The target is the small ribosomal subunit protein bS6c from Pyropia yezoensis.

Target sequence: MLTAENIQLNCYETVYILKSDLNEDKTLSIINDYKSMLTNGGAKNIVLQHRGRRHLSYTINDYHDGIYVQVNYEGNGQLVKSFEKSLRFDDNIIRYLTNKQKRNIKKDS

Starting nanobody, numbered sequentially along the chain: QLQLVESGGGLVQAGGSMRLSCAASRNVIIPFWGWHRQAPGKQRELVAKILLTNITYADSVKGRFTISRDNTKNTVYLQMNSLKVEDTAVYYCAALALGTDEDYWGQGTQVTVSS

Modelled complex:
Amino acid sequence: MLTAENIQLNCYETVYILKSDLNEDKTLSIINDYKSMLTNGGAKNIVLQHRGRRHLSYTINDYHDGIYVQVNYEGNGQLVKSFEKSLRFDDNIIRYLTNKQKRNIKKDS
Amino acid sequence: QLQLVESGGGLVQAGGSMRLSCAASRNVIIPFWGWHRQAPGKQRELVAKILLTNITYADSVKGRFTISRDNTKNTVYLQMNSLKVEDTAVYYCAALALGTDEDYWGQGTQVTVSS
Repeated sequence: MLTAENIQLNCYETVYILKSDLNEDKTLSIINDYKSMLTNGGAKNIVLQHRGRRHLSYTINDYHDGIYVQVNYEGNGQLVKSFEKSLRFDDNIIRYLTNKQKRNIKKDS
Repeated sequence: QLQLVESGGGLVQAGGSMRLSCAASRNVIIPFWGWHRQAPGKQRELVAKILLTNITYADSVKGRFTISRDNTKNTVYLQMNSLKVEDTAVYYCAALALGTDEDYWGQGTQVTVSS
């Protein structure tokens, strides 16, 4: 149950890495699915960056590189948890990491 | 509180078919549906899952089982064909609802396949 005192939007950055052998149509479908998930979960100010194919610092399940996607968004902790659980259960996701961000880095300081 | 209610289990002869259903008690977005099973004395194992638009099956059921969903009814289905005695188990549906940090499980439905 979301209550007024639990509806706190924080700034998050999630980077998730897709298997490098996915075709472009599948890659875009996955990215759009997760963007829609965040929108439907109440995320605001979603900024998505397809960071492209990048070399992994070590091999994960025989993958030497991956397709990096960075998503910056405002959401509550429950949305972040359900998002990360979905990424964890997704066989197309090699790795993910979410960091809580400072609000308005240049301006808030 | 979200509840998952399974139905459709029972006794079936080997080679037969059965369809399981699992309905969520609230109209919520469920990005992940799974069917798991647990045979006596064994660990619960994943049978089939839907994550967003991606469907995955355990090797032991590929070609025989089909998972599907109806988002308008918040319901997931498992069509089980060509059933074998080793498919005998309690089948559980599982869901991750958007915006929660809990895993939701049904109470389970018994599927018994007789030779």

All structures and outcomes here are computed from predictions of the binding interface, not measured.

The first variant carries L98Y in the nanobody's CDR3, where the leucine rests against target residues M37, N40 and G41. It ranks lower than the starting design, which remains the baseline. The tyrosine variant cannot be placed reliably on the target, perhaps because the ring is too bulky for this spot.

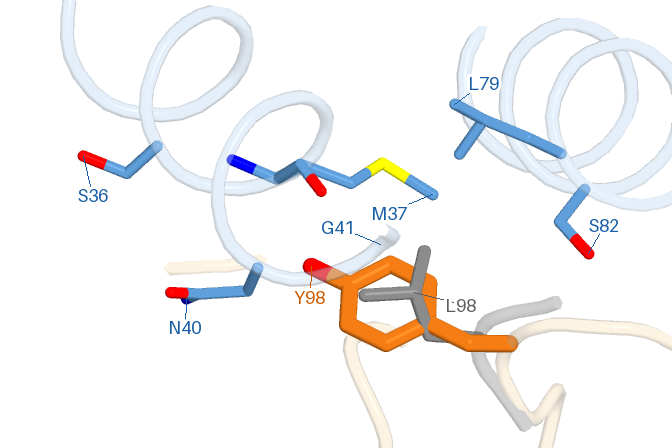
L98Y with target residues M37, N40 and G41; close-ups show the old side chain in gray, the new one in orange and target residues in blue. In every panel, a dashed line is a polar contact in that particular model; a bond that most other predictions lack is treated as absent in the text.

N54L changes a CDR2 asparagine that only grazes the target's K26 and N92. Predicted affinity is far lower, and no dependable binding pose emerges. Leucine may be ill suited to these polar neighbors, though such faint contacts do not explain so large a drop.

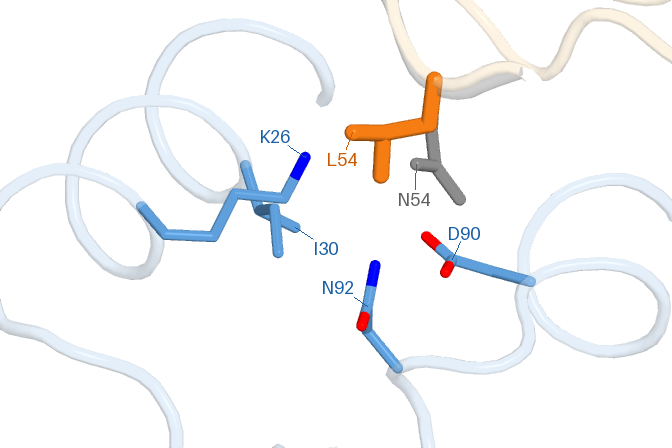
N54L overlaid on the baseline pose, near target K26, I30, D90 and N92.

Also in CDR2, L51I alters a leucine lying against target S86 and D90. This variant ranks far lower, and its position on the target is uncertain. Isoleucine is just as nonpolar but branches closer to the backbone, which suggests that shape matters here.

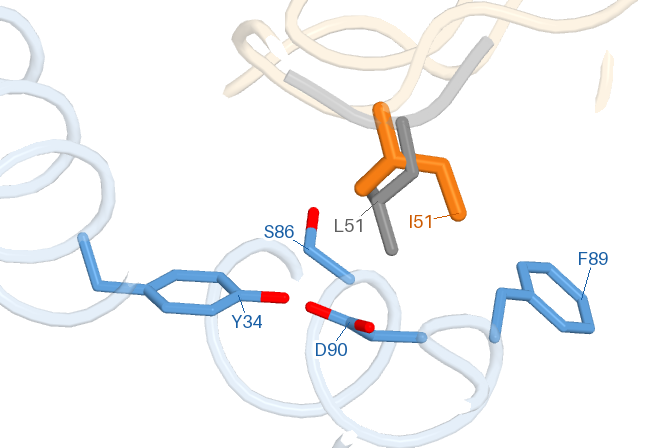
L51I among target Y34, S86, F89 and D90.

D103T replaces a CDR3 aspartate that forms a salt bridge with target K85. The variant is predicted to bind better and becomes the baseline. Threonine makes only light contact with target K85 and F89, so the contacts do not explain the gain. One possibility is that the salt bridge did not repay the cost of drawing a charge out of water.

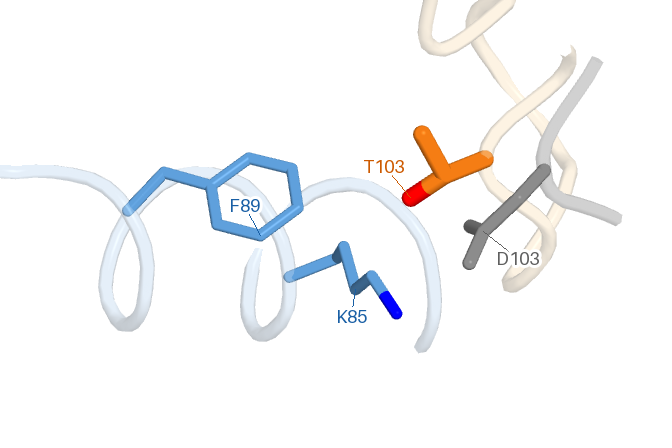
D103T beside target K85 and F89.

G99D adds a side chain to a CDR3 glycine whose backbone hydrogen-bonds to target S82. The result ranks far below the baseline, with no reliable pose. A carboxylate may be hard to accommodate this close to the target's helix.

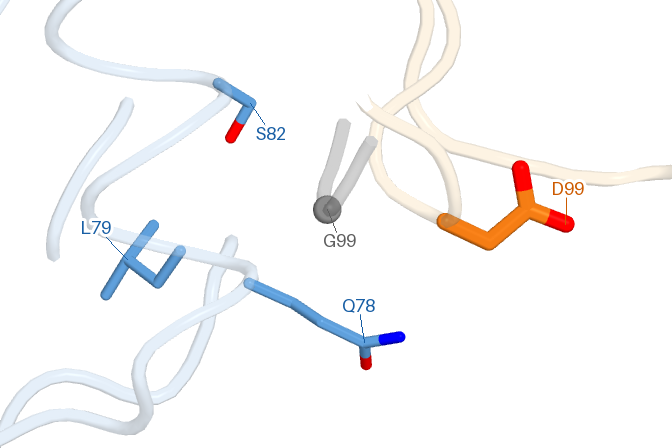
G99D overlaid on the baseline pose, near target Q78, L79 and S82.

In CDR1, I29W replaces an isoleucine that touches target N40. Predicted affinity is lower. The tryptophan reaches target M37 as well as N40, so the added contact evidently brings no net benefit, possibly because the large ring fits awkwardly.

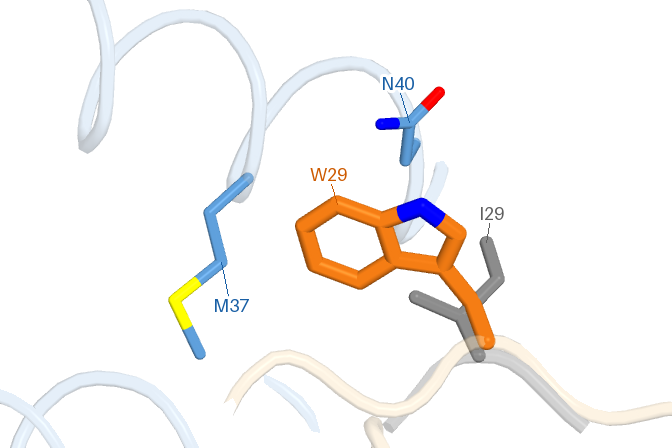
I29W beside target M37 and N40.

F32S changes the CDR1 phenylalanine that leans on target F89. The variant is predicted to bind worse. Its pose is uncertain, but a small polar serine is unlikely to replace the nonpolar contact between aromatic rings.

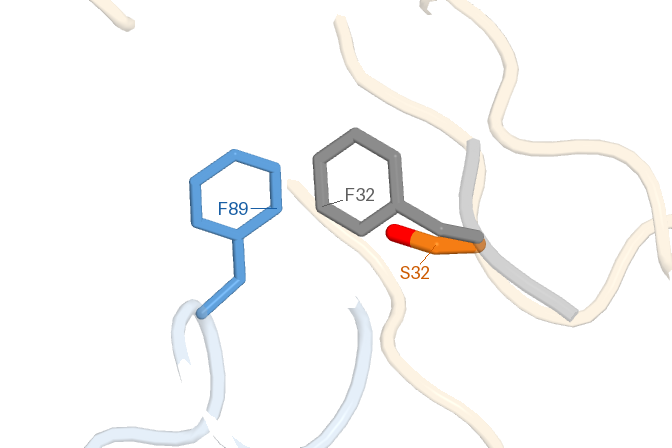
F32S beside target F89.

D101G alters a CDR3 aspartate that lies against target K81 and makes a backbone hydrogen bond to target K85. It ranks far higher, and the baseline now carries D103T and D101G. The glycine backbone bonds to both S82 and K85 of the target, while the binder's E102 gains a salt bridge with target K81. Glycine probably lets the loop settle closer to the helix and leaves the lysine available to its neighbor.

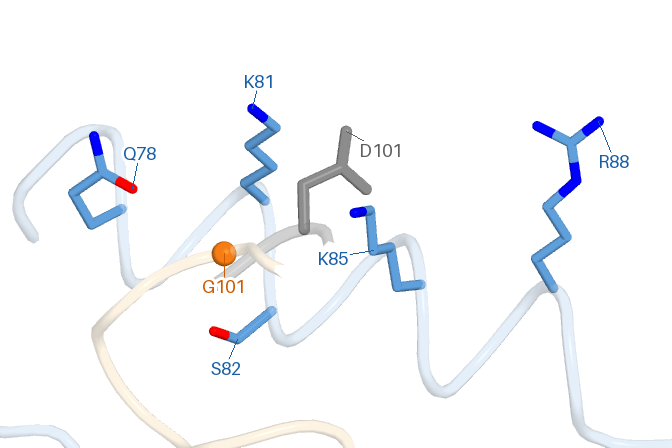
D101G with target Q78, K81, S82, K85 and R88.

G101T puts threonine in place of that glycine, with its backbone bonds to target S82 and K85. Predicted affinity is much lower. Like the earlier aspartate, threonine lies against target K81 and keeps the K85 bond, but the S82 bond and the salt bridge from binder E102 disappear. The shared pattern suggests that the obstacle is having a side chain here, whether charged or not.

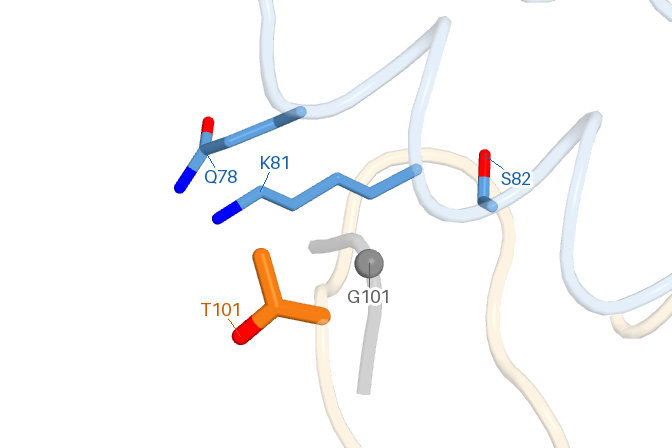
G101T with target Q78, K81 and S82.

Next door, T100S trims a threonine that only brushes target Q78 and S82. This variant ranks lower. Serine lightly touches the same residues and target K81, but binder G101 loses its bond to target S82, and binder E102 its salt bridge. The branched threonine may help shape the loop for its neighbors' contacts.

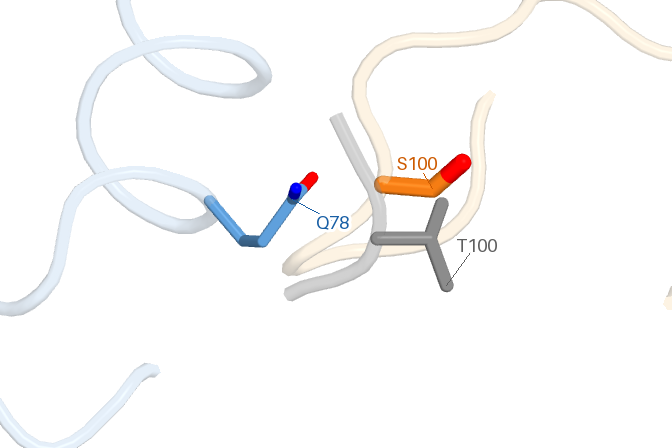
T100S beside target Q78.

L51D changes the CDR2 leucine, which in this baseline nestles against target S86, F89 and D90. Binding is predicted to be far worse, and no pose can be trusted. Aspartate removes nonpolar surface and would probably be repelled by target D90.

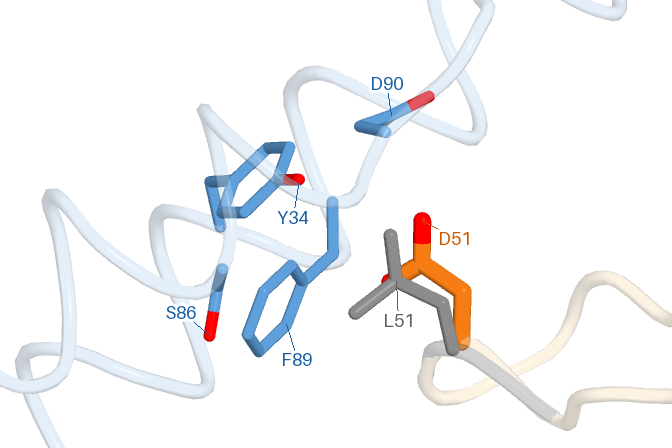
L51D overlaid on the baseline pose, among target Y34, S86, F89 and D90.

N54S shortens the CDR2 asparagine, which now hydrogen-bonds to target K26. Predicted affinity is about the same, and the baseline keeps asparagine. Serine preserves the bond to K26. Set beside N54L, this suggests that a small polar side chain is what the position needs.

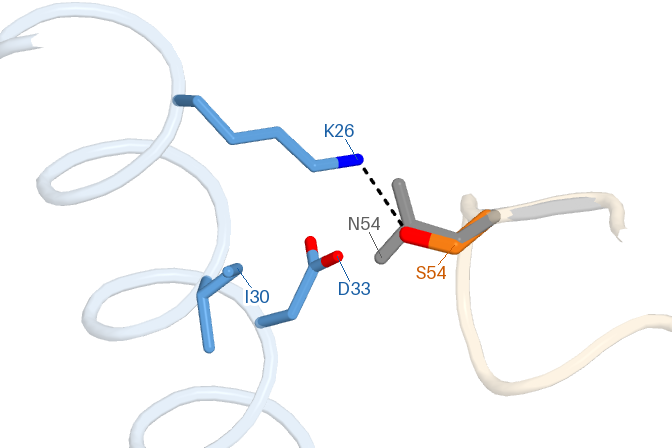
N54S with target K26, I30 and D33.

L51N puts a neutral amide where the binder's leucine meets target S86, F89 and D90. It ranks far lower and yields no reliable pose. Charge alone therefore seems insufficient to explain the aspartate result. Together, the substitutions here point to a need for both leucine's nonpolar character and its shape.

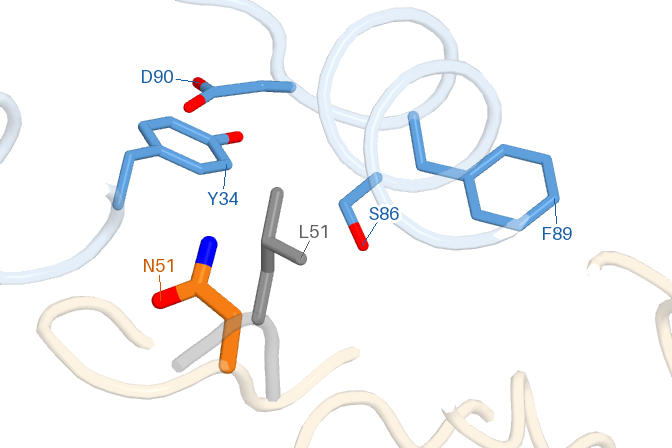
L51N overlaid on the baseline pose, among target Y34, S86, F89 and D90.

I29W is now made in the baseline containing D101G, where the binder's isoleucine still touches target N40. This time predicted affinity is far lower, and the complex is uncertain. Bulk remains a plausible cause, although the contacts do not show why the penalty is larger.

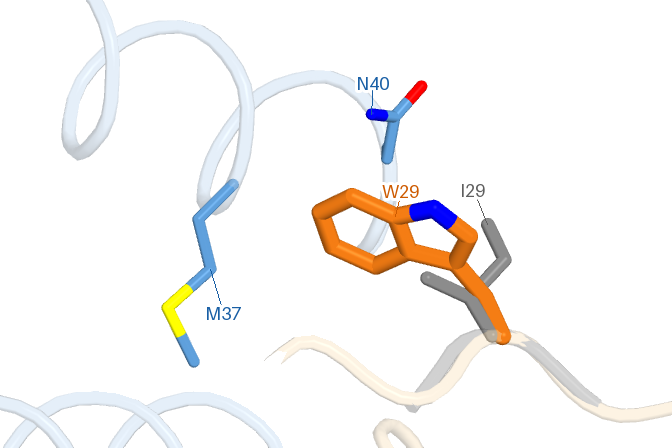
I29W with target M37 and N40.

G99Y places an aromatic ring on the CDR3 glycine whose backbone bonds to target S82. The variant ranks higher, so G99Y joins D103T and D101G in the baseline. Tyrosine hydrogen-bonds to the backbone of target N40 and lies against target G41, while binder L98 gains a backbone bond to target S82. Unlike aspartate, the long, neutral tyrosine seems able to reach a useful surface without bringing in a charge.

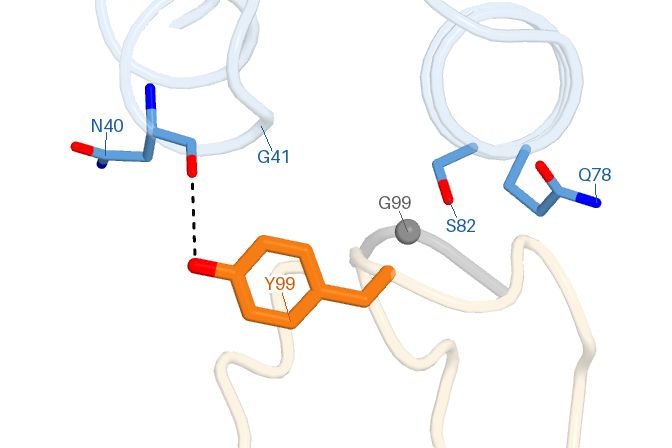
G99Y with target N40, G41, Q78 and S82.

L98W enlarges the CDR3 leucine that contacts target M37, N40 and G41 and now bonds through its backbone to target S82. It is predicted to bind far worse, with no dependable placement. As with tyrosine at this position, the ring probably exceeds the space between the target's helices.

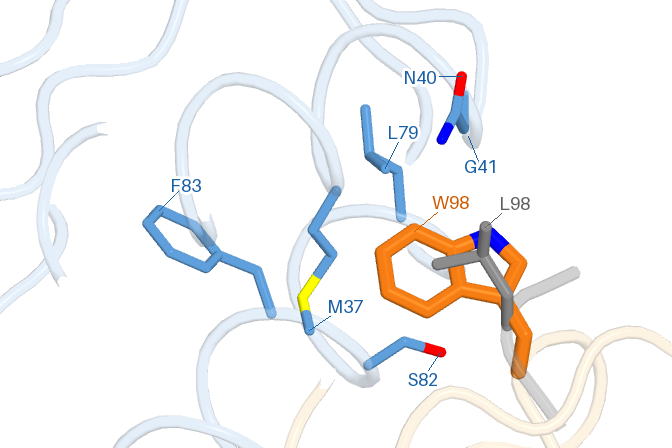
L98W among target M37, N40, G41, L79, S82 and F83.

L96K replaces a CDR3 leucine resting on target S82 and K85. Predicted affinity is much lower. The pose is uncertain, but lysine would trade a branched nonpolar group for a positive charge near target K85, and both changes may be costly.

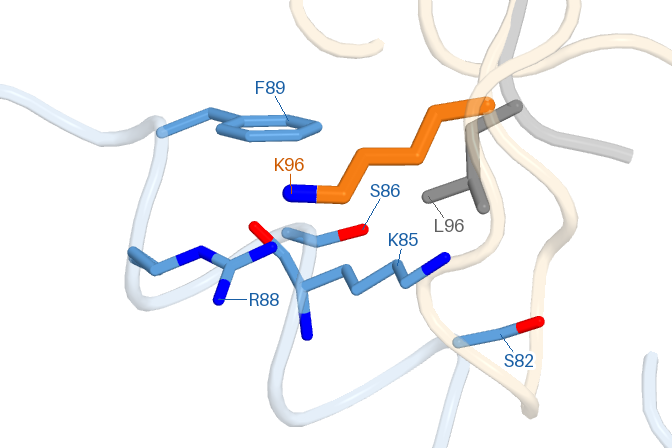
L96K overlaid on the baseline pose, near target S82, K85, S86, R88 and F89.

L96T puts a smaller, neutral residue where the same leucine meets target S82 and K85. This variant ranks far lower. Threonine still contacts K85 but no longer rests on S82, and binder A97 loses its backbone bond to that serine. Since an uncharged replacement also fares poorly, leucine's nonpolar bulk probably helps seat the loop.

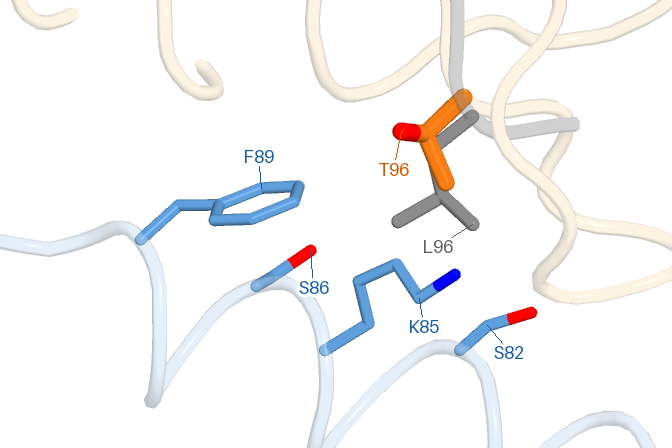
L96T with target S82, K85, S86 and F89.

The best design overall combines G99Y, D101G and D103T. It ranks far higher than the start, and its interface is predicted with confidence.

Final sequence: QLQLVESGGGLVQAGGSMRLSCAASRNVIIPFWGWHRQAPGKQRELVAKILLTNITYADSVKGRFTISRDNTKNTVYLQMNSLKVEDTAVYYCAALALYTGETYWGQGTQVTVSS

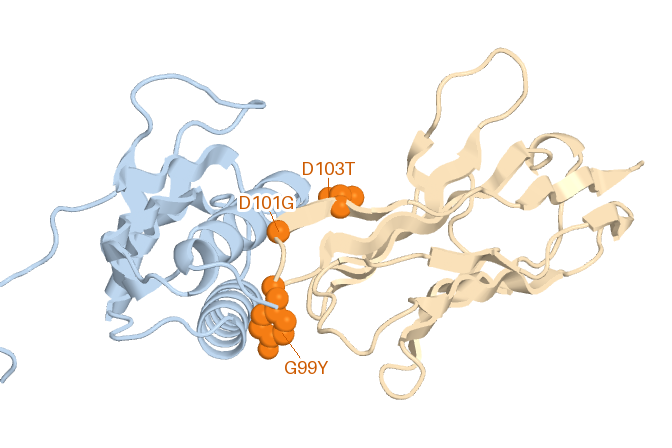
The final complex, with the target in pale blue, the binder in pale orange and the side chains that differ from the start as orange spheres.

Against this target, the predictions favor closely fitted nonpolar side chains supported by polar contacts. Leucine is preferred over every replacement tried at binder position 51, against target S86, F89 and D90; at 96, against target S82 and K85; and at 98, against target M37, N40 and G41. Binder F32 supplies an aromatic partner for target F89. The binder's P31, K49, L52 and T53 also contribute to the modelled interface, but no variant tests them.

Along the target helix bearing K81, S82 and K85, the favored CDR3 uses backbone hydrogen bonds from A97, L98 and G101. Glycine at 101 and threonine at 100 appear to let binder E102 pair with target K81. Tyrosine at binder position 99 extends the contact to target N40 and G41, threonine is preferred to aspartate at 103, and either asparagine or serine at 54 can bond to target K26.

The predictions disfavor large rings at binder positions 29 and 98, polar or beta-branched replacements at 51 and 96, serine at 32, leucine at 54, aspartate at 99, and either side chain tried at 101.